Researcher: How does a nanobody grip a site where aromatic and aliphatic side chains lie among charges of both signs? The target is a cyclophilin-like domain-containing protein from Thalassospira marina.

Target sequence: MGATVMKVSLLFDDDSVQFALPDNPTARDLLALVPFDVHITDFGQREAIGFLPRPLAVSGPLTKDLSIGDLAYFPKGPYLSVFHNDQRPIIPTSGAIIVGRAICGLKNLAFYDGVSATMMPAVISPKQPSNHRPFAEAV

Starting nanobody: QVQLVESGGGLVQAGGSLRLSCAASGITVSDSIMAWYRQDPGKQRALVARINDDGQTAYDDSVKGRFTISRDNAKNTVHLQMNSLKPEDTAVYYCNALSFTRQGFYWGQGTQVTVSS

Predicted starting complex, target first:
Amino acid sequence: MGATVMKVSLLFDDDSVQFALPDNPTARDLLALVPFDVHITDFGQREAIGFLPRPLAVSGPLTKDLSIGDLAYFPKGPYLSVFHNDQRPIIPTSGAIIVGRAICGLKNLAFYDGVSATMMPAVISPKQPSNHRPFAEAV
Amino acid sequence: QVQLVESGGGLVQAGGSLRLSCAASGITVSDSIMAWYRQDPGKQRALVARINDDGQTAYDDSVKGRFTISRDNAKNTVHLQMNSLKPEDTAVYYCNALSFTRQGFYWGQGTQVTVSS
């Protein structure tokens, strides 16, 4: 169970952000969608946003209770958002489903706006868990 | 197709006021998160104010209490009322939309605001 945590990576240039995915239907559908390219836009130095190529399966309650480091799926878009600076964002009224939690690289999001990135499964990520990049630099 | 057109910029003395308008077509402002950004020469765009589909607002700390974002759904427009203007507010101001129905980010061309001392 703990040794097989679902993970995805958001890759741009030489940087990445890695997320651990909870076991819920929406997060499983995200994992089924990877790999995909996504255009990353930063809102106000507070959140990074990317629209998905298709909607994800929606199950369970939507929430507005989002924290720095959450990877949130907004069905209203549909889009993904990562909050990297401000815990009290302005979001769609309907709310989101938490589909991931940043485990390293969160600070990298502050430097990217208007760029193309790729969401990848962690197994084929160039920054695999065994490389030298310290996880302590995340969030 | 999607077009955001800013107006209301200009030259104003410090302490004065301006009201910016953003006329939207191809999207519905009430089904979007609308925002104003500003950009100084040679710098990155910075968020000034944001309003969501339910009318909740948020502001950068540098403009709180001086600027007000509002929305007119009937006219499909968004406004930025800028009071107590300072020379530091001099910038190109951009309207921005995160459209839920068009599933994208859209930018206007910008309107210049210049605050003289």

Modeller: It must cover the greasy surface without stranding polar groups. All structures and binding effects here are computed, not measured. Numbering runs sequentially along each chain, rather than by an antibody scheme.

Researcher: The binder's D54 in CDR2 rests on target T93, and its F105 in CDR3 on target T41, F43 and I49. Suppose D54→F and F105→Y were present. Would binding be poorer?

Modeller: Yes, it is predicted to be poorer. The mutant has no reliable docking position, so its contacts cannot explain why. The starting design remains the parent, the best so far, on which each mutant is built.

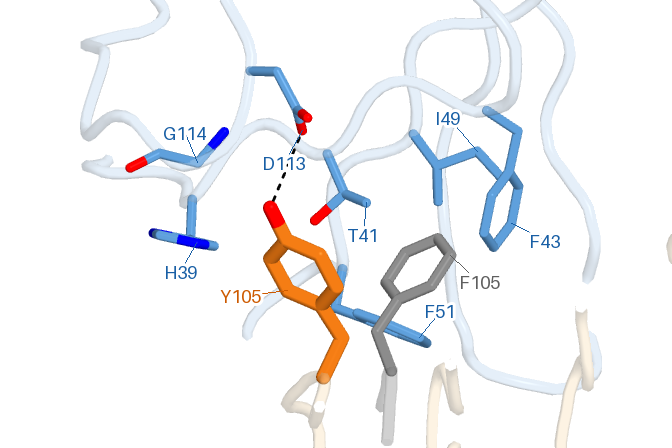
F105→Y near target T41, F43 and I49, with the old side chain gray, the new one orange and target residues blue. Each close-up shows one of several predicted models, with close polar atoms joined by dashes; the text goes by what most predictions agree on, which may be fewer bonds.

Researcher: Binder D31 in CDR1 forms a salt bridge with target K76, while F100 in CDR3 touches K76, Y79 and P92. How do D31→S and F100→M affect the bound state?

Modeller: They are predicted to destabilise it, again leaving the pose uncertain. Losing a charge or a ring could each cost something. Neither mutation is kept.

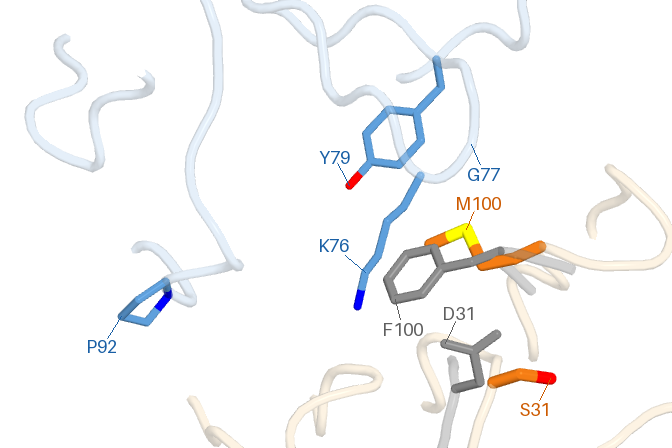
D31→S and F100→M with target K76, Y79 and P92.

Researcher: Binder A58 in CDR2 touches target I90. What follows from A58→D?

Modeller: Improvement, predicted to be large. The aspartate keeps I90 and forms a salt bridge with target R46, probably exploiting a charge that alanine cannot answer. Neighbouring contacts shift too, with binder I33 reaching I90. This becomes the parent.

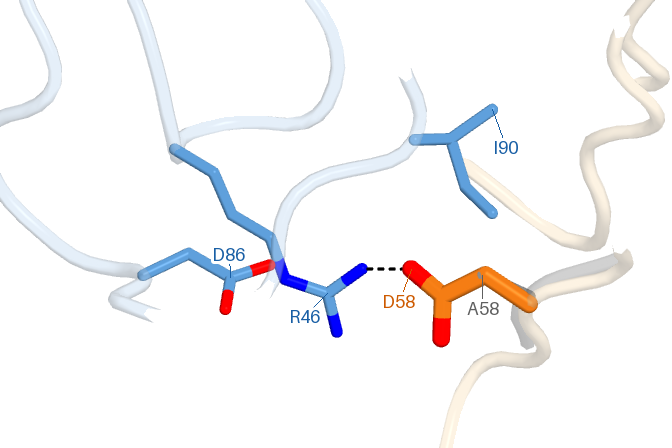
A58→D with target R46, D86 and I90.

Researcher: Binder D54 now hydrogen-bonds to target T93 as well as resting on it. Would D54→A weaken binding?

Modeller: No, predicted binding is about as good as before. Alanine still touches T93, suggesting that the hydrogen bond adds little. The parent keeps D54.

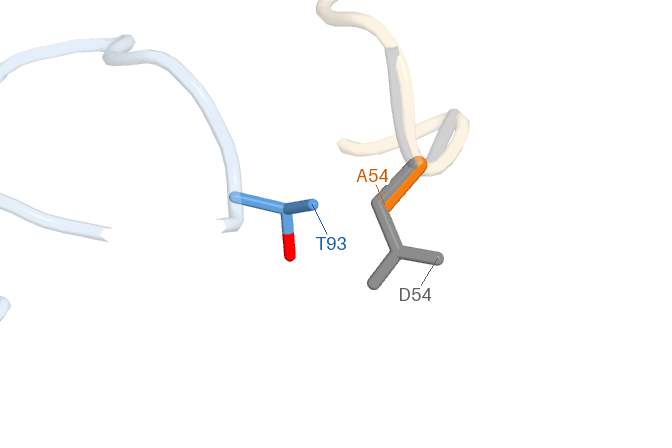
D54→A beside target T93.

Researcher: Binder I33 in CDR1 meets target F43, I90 and I91, and F100 still meets K76, Y79 and P92. What is the impact of I33→V with F100→W?

Modeller: The modelled complex is greatly destabilised, so both are dropped. Tryptophan keeps the same partners, but valine retains only F43, and binder L98 loses target Y79. Valine may be too short, or tryptophan may crowd its neighbours.

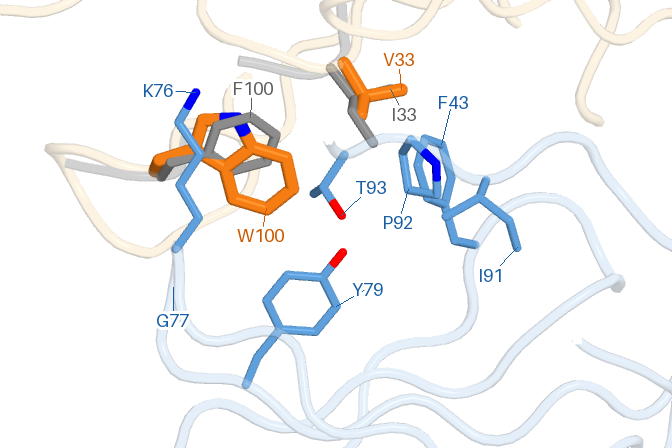
I33→V and F100→W among target F43, K76, Y79, I91 and P92.

Researcher: Binder D31 pairs with target K76, and Q56 in CDR2 grazes target I90. Your verdict on D31→Y with Q56→F?

Modeller: Decline, as predicted. Phenylalanine settles against I90, but tyrosine finds no lasting partner, and binder D53 pairs with K76 instead. Both mutants lacking D31 fare worse, hinting that its charge helps, though each carries another mutation. The parent stands.

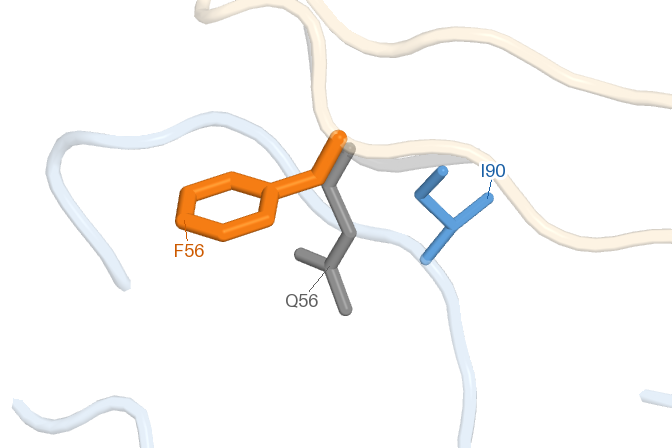
Q56→F beside target I90.

Researcher: Take binder I33 again, against target F43, I90 and I91, and T57 in CDR2, which only brushes I90. With I33→F and T57→M, would this be a poorer binder?

Modeller: Yes, a much poorer one is expected, and it is set aside. The ring trades I91 for target P92, methionine makes no persistent contact, and binder D53 slips off P92 and T93. Isoleucine may fit better than either a smaller or a larger residue, but neither is tested alone.

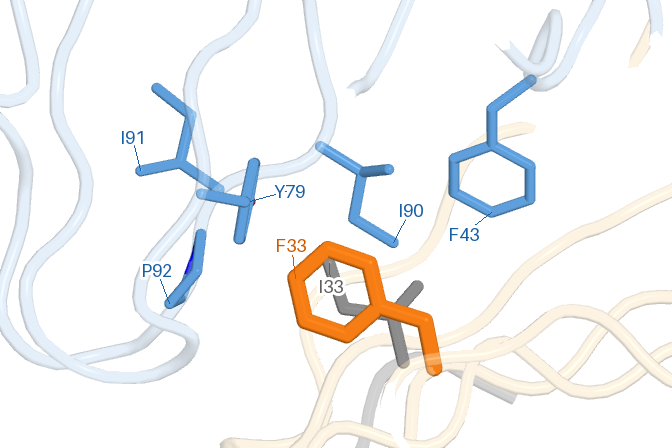
I33→F among target F43, I90, I91 and P92.

Researcher: Binder D54 hydrogen-bonds to target T93, and T57 skims I90. How would you characterise the bound state with D54→L and T57→L?

Modeller: Strongly destabilised in the prediction, so the parent is unchanged. The leucines keep roughly the old neighbours, while the D54 hydrogen bond goes and binder D53 leaves target P92. Since alanine is tolerated at 54, added bulk at either position seems likelier to blame than the missing bond.

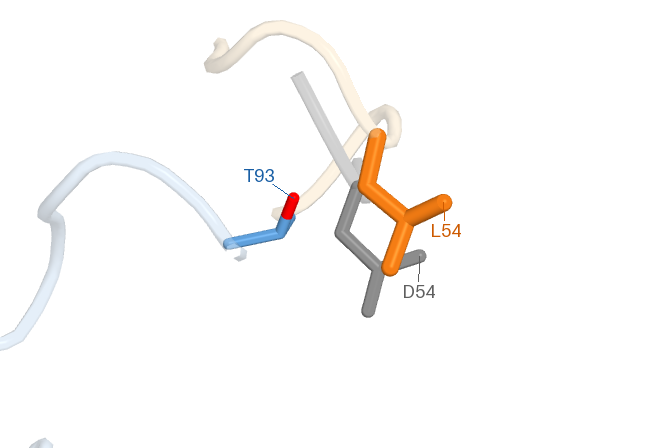
D54→L beside target T93.

Researcher: Binder D58 pairs with target R46 and touches I90. Sum up D58→I.

Modeller: A steep predicted decline, with no dependable pose. Isoleucine might seem a match for I90, but it cannot pair with arginine. As aspartate also beats alanine, charge probably matters here. D58 stays.

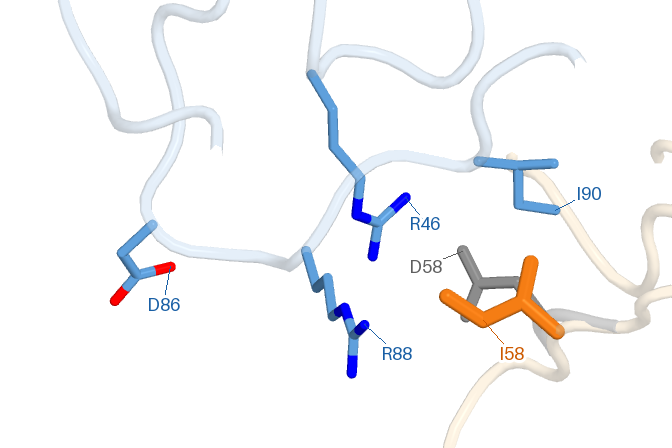
D58→I with target R46, D86, R88 and I90.

Researcher: In CDR3, binder L98 lies against target F43, F51 and Y79, and Q103 against F51. Suppose L98→F and Q103→R were present. Would binding suffer?

Modeller: No, it is predicted to improve. Phenylalanine keeps those partners and adds target I49. Arginine stays on F51 and hydrogen-bonds to the backbone of target L52, G77 and P78. The ring plausibly fills the aromatic patch better, while the long donor side chain reaches backbone carbonyls. Their contributions cannot be separated, and both enter the parent.

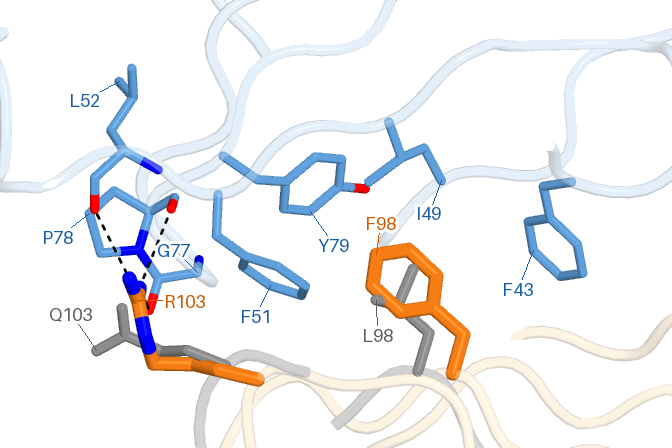
L98→F and Q103→R with target F43, I49, F51, L52, G77, P78 and Y79.

Researcher: Binder S99 in CDR3 hardly meets target F51, whereas F105 covers T41, F43 and I49. What do S99→N and F105→L do to the complex?

Modeller: They destabilise it in the model and are discarded. Both residues keep the same partners, so the contacts offer no clear explanation. Leucine may cover the patch less fully than a ring.

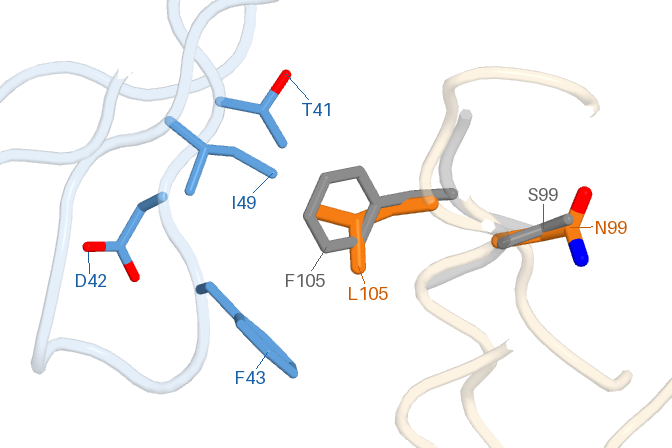
S99→N and F105→L with target T41, F43 and I49.

Researcher: Binder D58 pairs with target R46 beside I90, and R103 rests on F51 while bonding to the target backbone. Briefly, what comes of D58→Y with R103→Y?

Modeller: Decline, computed to be severe, with no trustworthy pose. Tyrosine can reproduce neither the salt bridge nor arginine's spread of hydrogen bonds, and either loss could be responsible. The parent is retained.

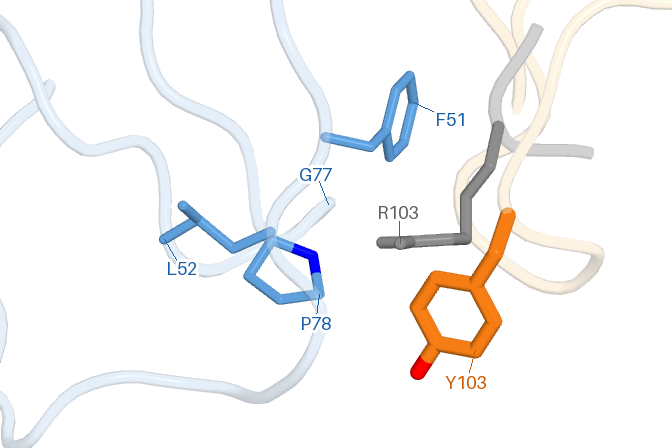
R103→Y with target F51, L52, G77 and P78.

Researcher: Binder G104 in CDR3 makes only glancing contact with target F51. Would G104→P make a poorer binder?

Modeller: Yes, far poorer by prediction. Proline presses on F51, but binder R103 loses that residue and F100 loses target Y79. Proline's restricted backbone probably distorts the loop that positions them. Glycine stays.

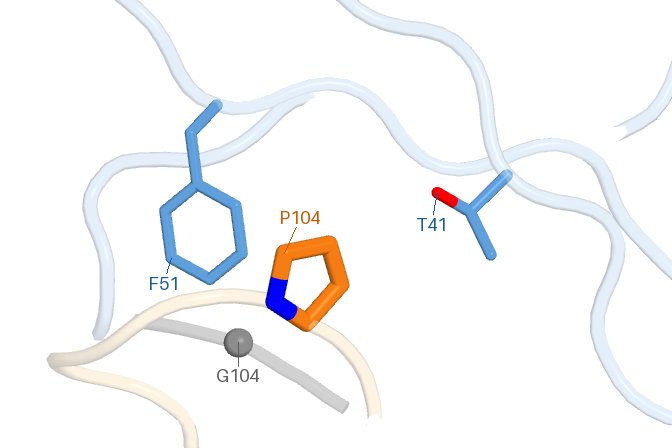
G104→P with target T41 and F51.

Researcher: Binder V29 in CDR1 has no lasting target contact, and T57 just brushes target I90. How does the bound state respond to V29→I with T57→A?

Modeller: It is predicted to be stabilised, making this the parent. Neither position gains a contact, but binder A35 now touches target F43, and binder R50 meets target R46 and forms a salt bridge with D86. The effect looks indirect. A small residue at 57 would fit the poor showing of the methionine and leucine mutants, but V29→I could equally be responsible.

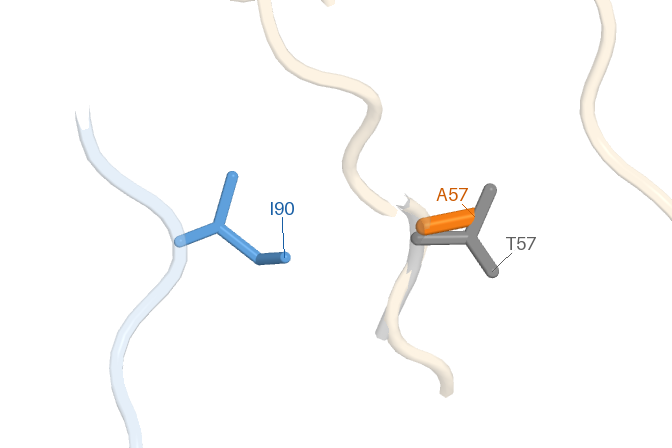
T57→A beside target I90.

Researcher: Binder I51 in CDR2 scarcely touches target I90. What about I51→D?

Modeller: Decline, and a large one in the prediction, without a convincing pose. This position usually faces a nanobody's core, so a buried charge might disturb the fold supporting CDR2. It is not kept.

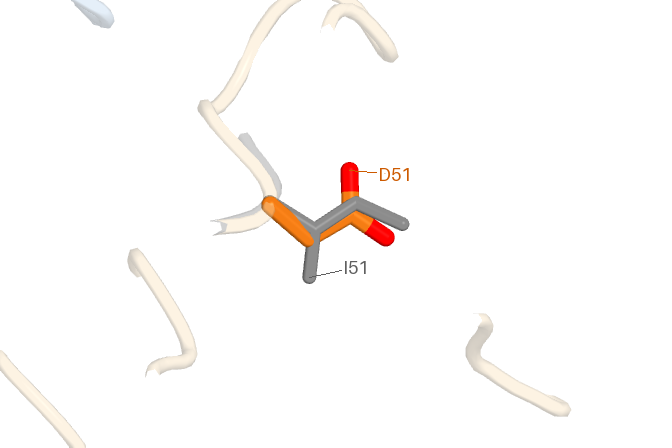
I51→D laid onto the parent's pose, with no target residue near enough to draw.

Researcher: Which design is best overall?

Modeller: The one carrying V29→I, T57→A, A58→D, L98→F and Q103→R. It is predicted to bind far better than the start, with a confidently modelled interface.

Final nanobody: QVQLVESGGGLVQAGGSLRLSCAASGITISDSIMAWYRQDPGKQRALVARINDDGQADYDDSVKGRFTISRDNAKNTVHLQMNSLKPEDTAVYYCNAFSFTRRGFYWGQGTQVTVSS

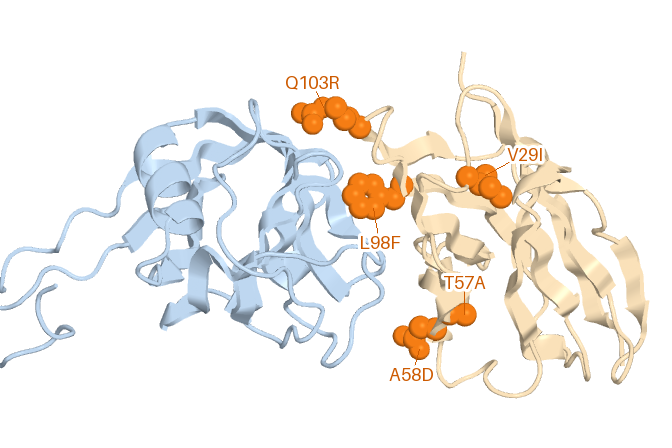
The final complex, with the target pale blue, the binder pale orange and side chains differing from the start as orange spheres.

Researcher: What does this target want from a binder?

Modeller: The predictions favor phenylalanines at binder 98, 100 and 105, covering the target's F43, I49, F51, Y79 and P92, with isoleucine at 33 against F43, I90 and I91. Around that core, they favor arginine at 103 for the target backbone and aspartate at 31 for target K76. Most of these preferences rest on paired mutations. Binder R50, never varied, pairs with target E47 and D86.

Aspartate at binder 58 has the clearest support, although the final model no longer shows its salt bridge with R46 and places it near the like-charged target D86, so its exact role is uncertain.

The predictions argue against proline at binder 104, aspartate at 51, replacing the acid at 58 with a hydrophobic residue and, more tentatively, bulk at 54 and 57. Even a position that scarcely touches the target may hold the contacting loops in shape.